Side-chain swaps in a nanobody against a Rikenellaceae thioredoxin

The target was thioredoxin from Rikenellaceae: MSDFDGIIHSERLMLVDFYATWCGACKAMDPTLDRVALAMSDMVTIVRIDTSSASSRELVRRYNIVAVPTLMLFFRGECLWRDSGIVSFDRLRSVIRRNRAISRY

The starting nanobody, numbered sequentially along its chain, was: QVQLQESGGGLVQPGGSLRLSCAASGSISSIYGMGWYRQAPGKQREQVATIYGPDVKFYADSVKGRFTISRDNAKNTVYLQMNSLKPEDTAVYYCNAKRFGGGGGNADSWGQGTQVTVSS

This is the structural model for those sequences.
């Protein structure tokens, strides 16, 4: 699959981080995202999209990304949850665990 | 830091095949994606193929159906099998590893690049 649609239509939960390299809050999310990846790799796969890249312009418009960071959780192409700004590890873990339980049906 | 060792580039005729390899070493535990970008003369570097997590694969439209990315997790190595090569595939291919956190904000690591030339 050559585009974002293929990624989010995975049979895994996909946590997508829309970020920008100039964004301090996005950098502040790095330790949290690393912790999620280490602790929850069997539940979720993480992908990061650089919103400052020209190649991301269509995605930014499609998903109405007006602030960074914006996190979105996908399963089989459907956005199950989204939030903008800094999100705590405990919040992400709760969201992922709740939606993992639903996605196993 | 992450070190990336690439191999497999070269000169090949149109319709031919090449297989690129990229082995990651160093601080590899935080790598969430690995794959290849390429840059042809006069063009911007473009993403070619990436594996995210265990098995989620991205391919650029221009290579879909012709290129296959795969991973050997035991060796921390990704492979790009390039079939039905065209002159338009001529570029320097860069291995890329995507990491959370590290020095400098942008945590991607890059290989030195390997030349792929498709010419008769």
């Amino acid at each position: 699959m050559s585009d974002f649609d293929g990624i989010i239509h995975s049979e895994r939960l996909m946590l997508v981080d829309f970020y920008a390299t100039w964004c301090g809050a996005c950098k502040a999310m790095d330790p949290t995202l690393d912790r999620v990846a280490l602790a929850m790799s069997d539940m979720v796969t993480i992908v990061r999209i650089d919103t400052s890249s020209a190649s991301s312009r269509e995605l930014v418009r499609r998903y109405n990304i007006v602030a960074v960071p914006t996190l979105m959780l996908f399963f089989r192409g459907e956005c199950l949850w989204r939030d903008s700004g800094i999100v705590s590890f405990d919040r992400l873990r709760s969201v992922i665990r709740r939606n993992r339980a639903i996605s196993r049906y | 830091q992450v070190q990336l060792q690439e191999s497999g580039g070269g000169l090949v005729q149109p319709g031919g095949s090449l297989r690129l390899s990229c082995a990651a070493s160093g601080s590899i535990s935080s790598i969430y994606g690995m794959g290849w970008y390429r840059q042809a003369p006069g063009k911007q570097r473009e993403q070619v193929a990436t594996i995210y997590g265990p098995d989620v694969k991205f391919y650029a439209d221009s290579v879909k159906g012709r290129f296959t990315i795969s991973r050997d997790n035991a060796k921390n190595t990704v492979y790009l099998q390039m079939n039905s090569l065209k002159p338009e595939d001529t570029a320097v291919y860069y291995c890329n590893a995507k990491r959370f956190g590290g020095g400098g904000g942008n945590a991607d690591s890059w290989g030195q690049g390997t030349q792929v030339t498709v010419s008769s």

All structures and outcomes here came from computer prediction, and none was measured in an experiment.

The first design put aspartate in place of Gly53 in the nanobody's CDR2, and the calculation disfavored it relative to the starting sequence, which served as the reference. The glycine had only grazed Thr45 on a target strand, and with aspartate the complex could not be modelled reliably. There may have been little room for a side chain.

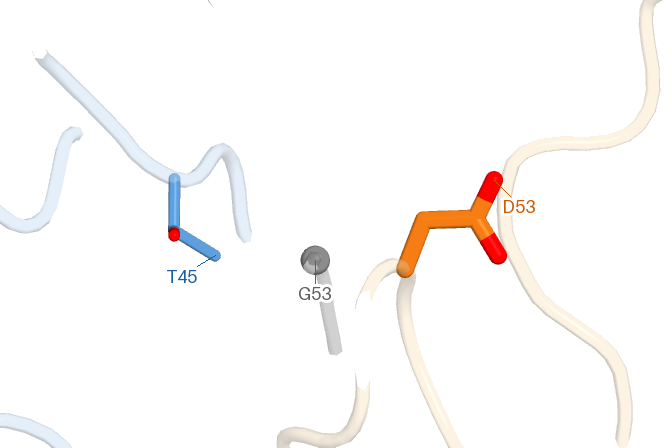
Aspartate in place of Gly53 near Thr45, with the old residue gray, the new side chain orange and target residues blue. Throughout, dashed lines are the polar contacts of just the one model drawn; the text follows the consensus of the predictions, so the two can differ.

With arginine in place of Tyr59, also in CDR2, computed binding went down. The tyrosine had made only slight contact with the target's Asp3. A positive charge near that carboxylate might look attractive, but no dependable binding arrangement emerged, and the contacts did not say why.

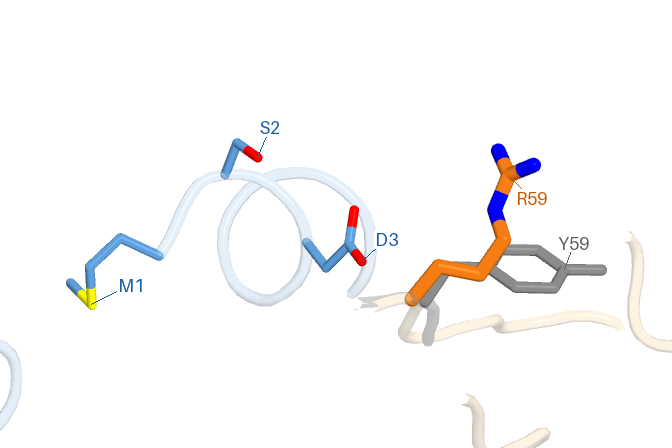
Arginine in place of Tyr59, with the target's Met1, Ser2 and Asp3.

Tyrosine in place of Pro54 was predicted to destabilize the complex. This CDR2 proline had rested against Arg12 in a target loop, whereas the variant's placement was uncertain. A large aromatic ring may have been hard to accommodate there.

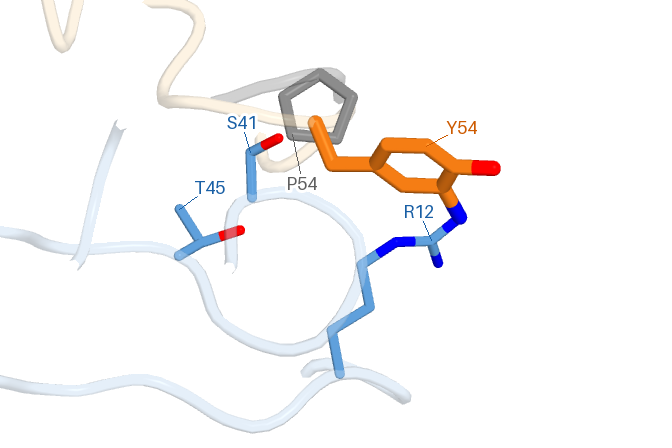
Tyrosine in place of Pro54, with the target's Arg12, Ser41 and Thr45.

Methionine in place of Tyr52 gave a predicted loss. The CDR2 tyrosine had lain against the target's Ile7 and Val47, a hydrophobic patch joining a helix and a strand. Methionine is hydrophobic too, but it yielded no convincing complex, suggesting that the flat, rigid ring mattered.

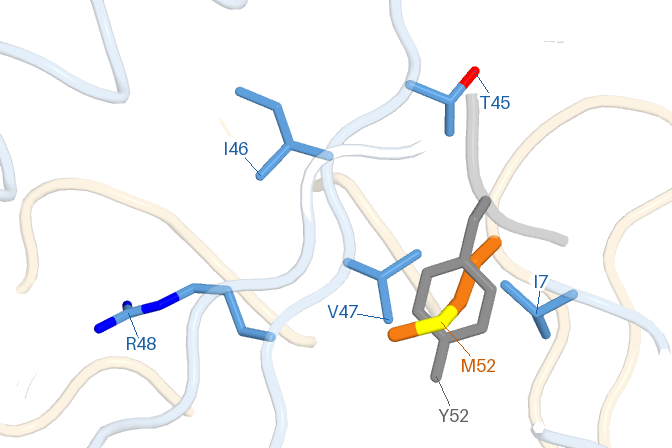
Methionine in place of Tyr52, with the target's Ile7 and Thr45 through Arg48.

Isoleucine in place of Phe100, in CDR3, left computed binding about the same. The phenylalanine had nestled against the target's Leu33, Asp34, Ala37, Ile46 and Arg48. Isoleucine occupied much the same site, giving up Ala37 and reaching Asp30, while the nanobody's Phe58 lost touch with the target's Ile7. A branched aliphatic group apparently served here, but the reference kept phenylalanine.

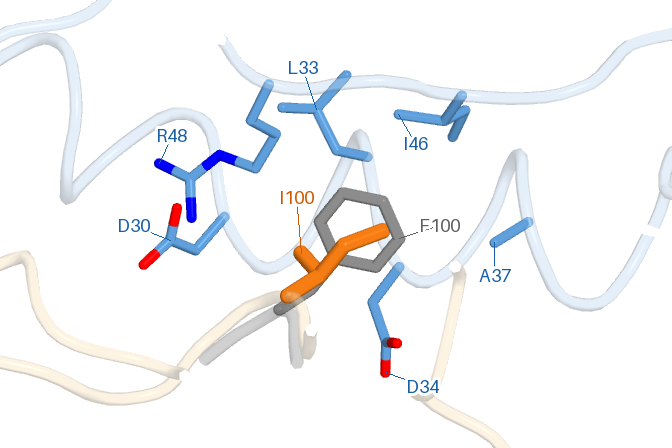
Isoleucine in place of Phe100, with the target's Asp30, Leu33, Asp34, Ala37, Ile46 and Arg48.

For methionine in place of Phe100, the predicted effect was negative. The ring's packing between the target's helix and strand gave way to an unreliable model. Since isoleucine had been tolerated, the site probably needed a firm shape as well as hydrophobicity, which flexible methionine supplied poorly.

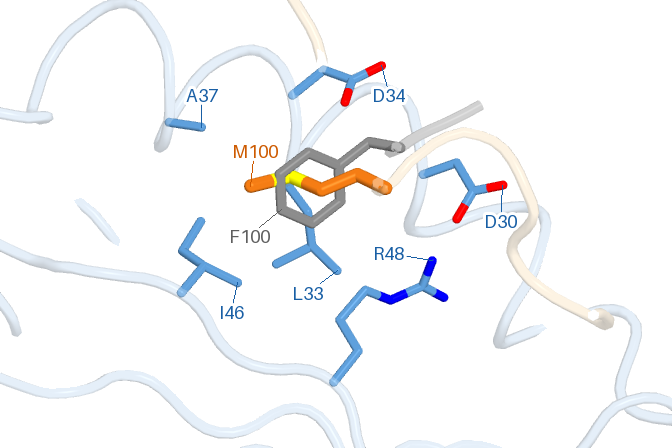
Methionine in place of Phe100, with the target's Asp30, Leu33, Asp34, Ala37, Ile46 and Arg48.

The calculation disfavored glutamine in place of Val56. This CDR2 valine had been tucked against the target's Ile7 and Met14, and the variant could not be placed with confidence. A longer side chain ending in a polar amide was presumably a poor match for those nonpolar neighbors.

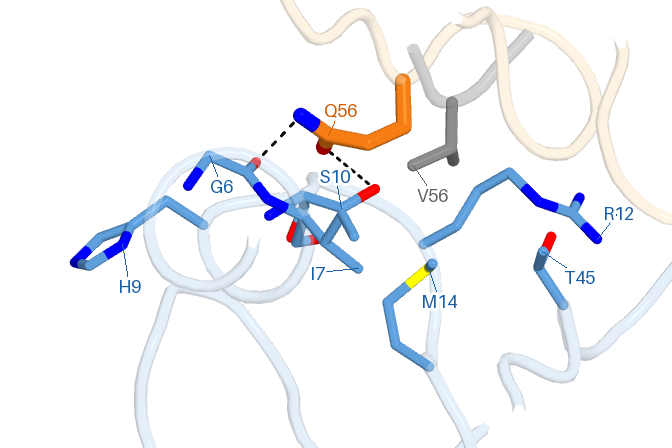
Glutamine in place of Val56, with target residues including Ile7, Ser10, Arg12, Met14 and Thr45.

Asparagine in place of Gly101 lowered computed binding. The CDR3 glycine had just brushed Asp30 on the target's helix, and no trustworthy complex was obtained after the swap. Glycine's small size or backbone freedom may have helped the loop fit beside the nanobody's Phe100.

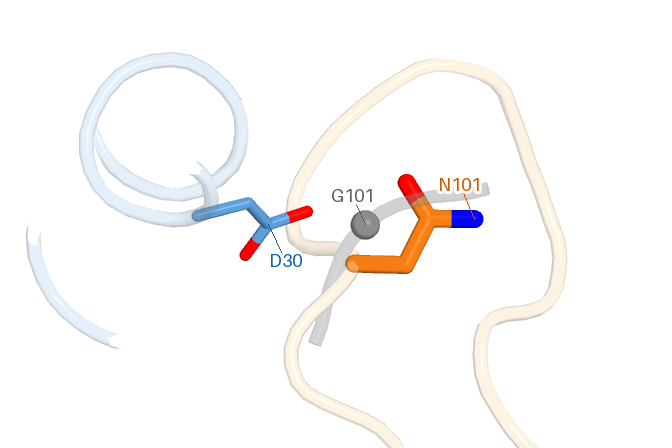
Asparagine in place of Gly101, laid onto the earlier design's pose, with the target's Asp30.

Alanine in place of Phe58, in CDR2, produced a large predicted gain. The phenylalanine had contacted Ser2, Asp3 and Ile7 near the target's N-terminus, and alanine retained Asp3 and Ile7 with only a methyl group. Losing the Ser2 contact hardly explained the gain, but the ring may have kept the two surfaces from settling together. This design became the reference.

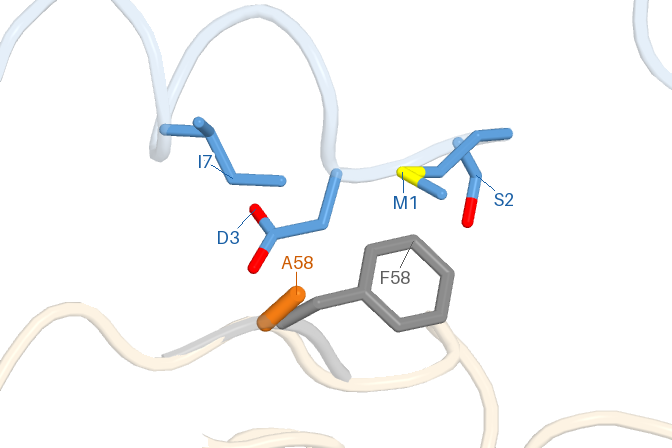
Alanine in place of Phe58, with the target's Met1, Ser2, Asp3 and Ile7.

On that background, phenylalanine in place of Tyr52 was neutral in the calculation. Like tyrosine, it covered the target's Ile7 and Val47, and it also touched Met1. The hydroxyl therefore seemed dispensable, consistent with the ring doing the work. The reference retained tyrosine.

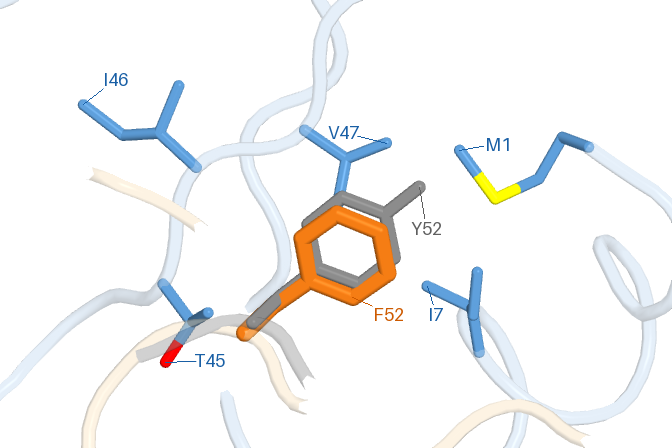
Phenylalanine in place of Tyr52, with the target's Met1, Ile7, Thr45, Ile46 and Val47.

Arginine in place of Pro54 was predicted to stabilize the complex. Where proline had packed against the target's Arg12, arginine only skimmed Arg12 and Asp42, but the neighboring nanobody residue, Asp55, now formed a salt bridge with Arg12. The benefit was plausibly indirect, through a loop arrangement that presented the aspartate better. The swap joined Ala58 in the reference.

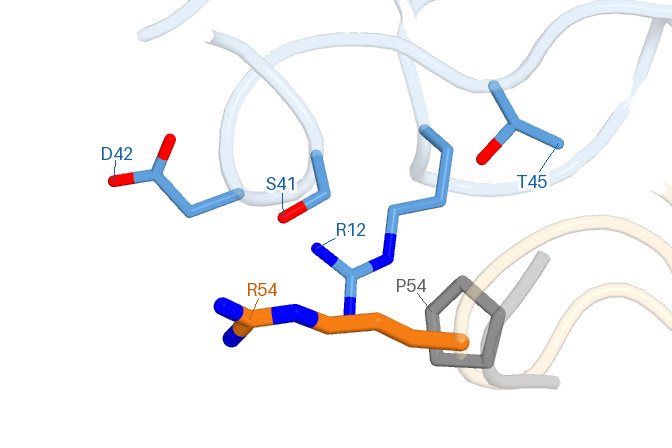
Arginine in place of Pro54, with the target's Arg12, Ser41, Asp42 and Thr45.

With asparagine in place of Arg54, computed binding fell sharply. Asparagine lay more closely against the target's Arg12 than arginine had, yet the nanobody's Asp55 lost its salt bridge to that residue and Val56 lost its packing against it. The hydrogen bond from Ser30 in CDR1 to the target's Asp34 also disappeared. Simply removing proline was thus not enough, and arginine seemed to help by supporting its neighbors' contacts.

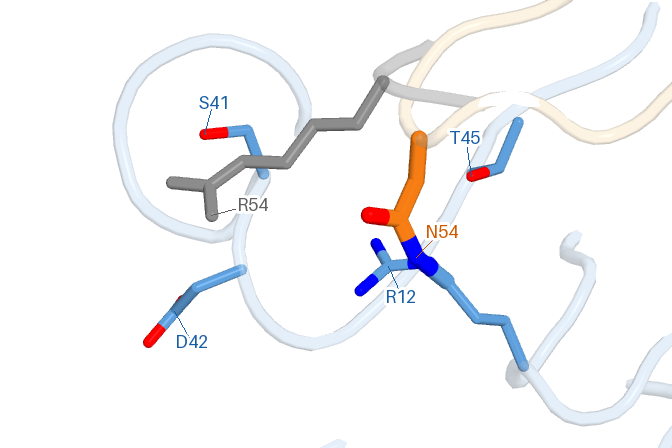
Asparagine in place of Arg54, with the target's Arg12, Ser41, Asp42 and Thr45.

Tryptophan in place of Gly103, in CDR3, made no appreciable difference to predicted binding. The glycine backbone had hydrogen-bonded to the target's Asp30, whereas the indole leaned on the target's Thr21 and Lys27. The new packing may have roughly paid for the lost bond, and the swap was not carried forward.

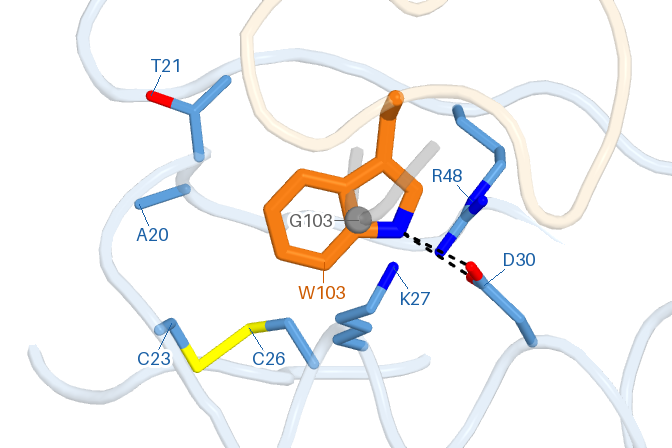
Tryptophan in place of Gly103, with the old binder laid onto the new pose and target residues including Thr21, Lys27 and Asp30.

Tyrosine in place of Asp55 was strongly disfavored by the calculation. It removed the CDR2 carboxylate that had paired with the target's Arg12, and the variant had no well-defined position on the target. This supported the importance of the salt bridge, although the ring's bulk could also have contributed.

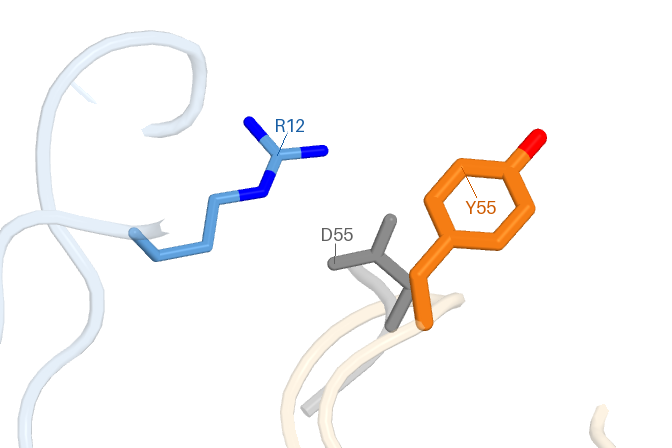
Tyrosine in place of Asp55, laid onto the earlier design's pose, with the target's Arg12.

Valine in place of Gly53 brought a large predicted loss. The glycine's light contact with the target's Thr45 again gave way to an uncertain complex. As both a charged and a hydrophobic side chain had been disfavored, the likely issue was space or backbone conformation more than polarity.

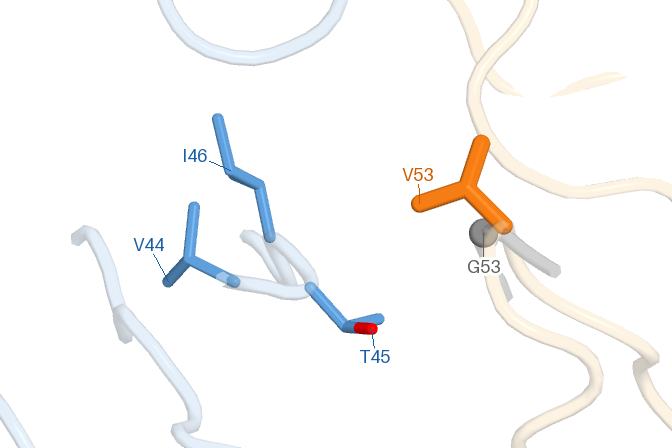
Valine in place of Gly53, laid onto the earlier design's pose, with the target's Val44, Thr45 and Ile46.

For asparagine in place of Gly104, in CDR3, the predicted effect was positive. The glycine backbone had hydrogen-bonded to the target's Tyr19, while asparagine lost that bond and only grazed the target's Lys27. These contacts did not account for the gain, though the swap may have restrained a very flexible loop. Asn104 entered the reference alongside Arg54 and Ala58.

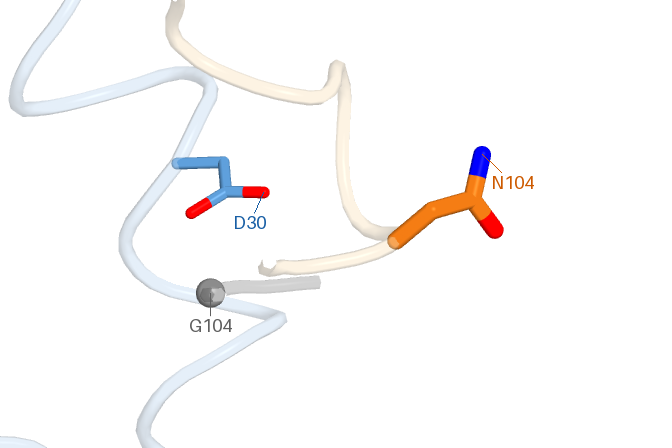
Asparagine in place of Gly104, with the old binder laid onto the new pose and the target's Asp30.

Methionine in place of Tyr52, now tested on this reference, was predicted to destabilize the complex greatly. The tyrosine had spanned the target's Met1, Ile7 and Val47, and methionine once more gave no credible arrangement. The apparent need for an aromatic ring had survived the changes elsewhere.

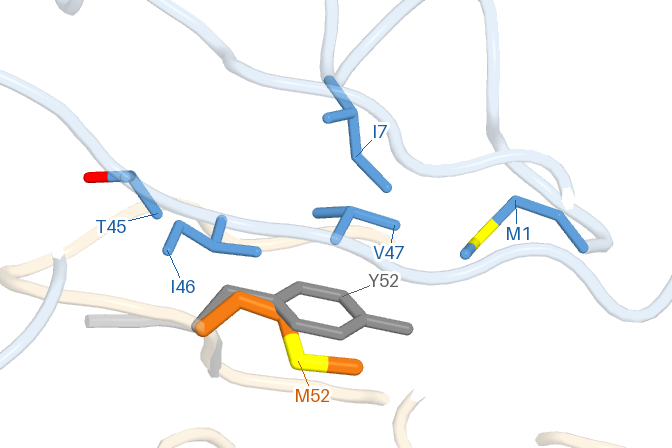
Methionine in place of Tyr52, laid onto the earlier design's pose, with the target's Met1, Ile7, Thr45, Ile46 and Val47.

Phenylalanine in place of Ala58, restoring the original residue, sent computed binding down. Both side chains touched the target's Asp3 and Ile7, but with the ring present the nanobody lost hydrogen bonds from framework Gln47 to the target's Ser2 and from the Tyr59 backbone to Asp3, as well as Tyr52's packing on Met1. In CDR3, Asn106 gained hydrogen bonds to the target's Tyr19 and Arg48 and packed against the latter, evidently without compensating. The small residue appeared to let the target's N-terminus lie close, and alanine stayed.

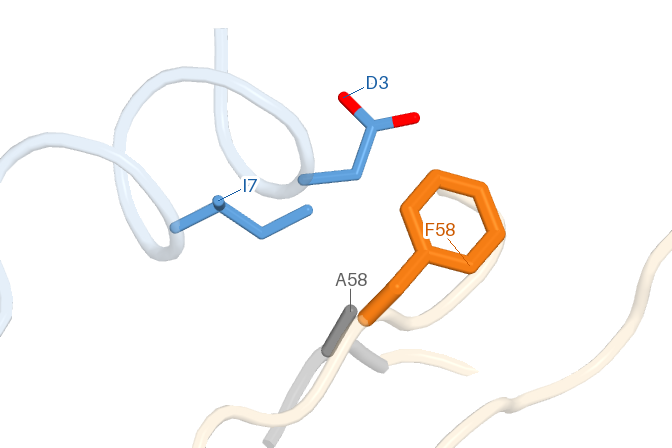
Phenylalanine in place of Ala58, with the target's Asp3 and Ile7.

The best design overall carried arginine in place of Pro54, alanine in place of Phe58 and asparagine in place of Gly104. Its predicted binding was far better than that of the start, and its interface was modelled with confidence. Its sequence was: QVQLQESGGGLVQPGGSLRLSCAASGSISSIYGMGWYRQAPGKQREQVATIYGRDVKAYADSVKGRFTISRDNAKNTVYLQMNSLKPEDTAVYYCNAKRFGGGNGNADSWGQGTQVTVSS

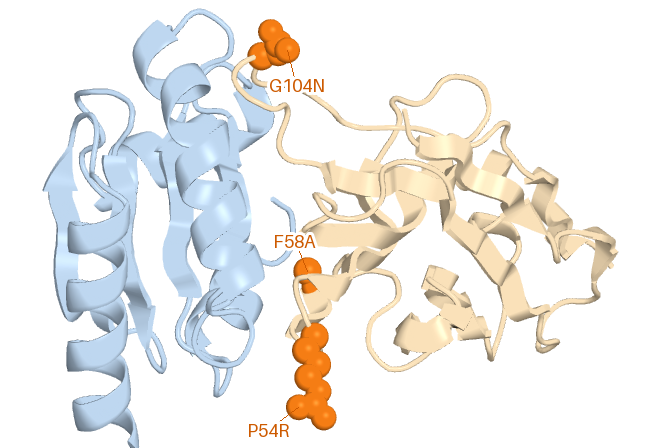
The whole final complex, with the target pale blue, the nanobody pale orange and side chains that differ from the start as orange spheres.

Taken together, the predictions favored a binder that covered two hydrophobic areas of this thioredoxin with well-shaped side chains. Around the target's Ile7, Met14 and Val47, that meant an aromatic ring at nanobody position 52, either tyrosine or phenylalanine, and a compact nonpolar valine at 56. Against the target's Leu33, Ala37 and Ile46, it meant phenylalanine at 100, with isoleucine about as good. Methionine was disfavored at both 52 and 100, as was glutamine at 56.

Polar contacts bordered this packing. The calculations favored aspartate at 55 to pair with the target's Arg12, and arginine at 54, even though it put a like charge near Arg12. They also favored alanine over phenylalanine at 58, apparently leaving room for the nanobody's Gln47 to hydrogen-bond to the target's Ser2 and for the Tyr59 backbone to reach Asp3, which also formed a salt bridge with framework Lys64. Along the target's helix, Asp34 hydrogen-bonded to the nanobody's Ser30, and Asp30 to the backbone of Gly101 and Gly103.

The nanobody's glycines were not equivalent: the predictions favored keeping those at 53 and 101, tolerated tryptophan at 103 and preferred asparagine at 104. They argued against tyrosine at 54 or 55, asparagine at 54 and arginine at 59, and against adding bulk merely to make contact, since the large computed gain had come from making a side chain smaller.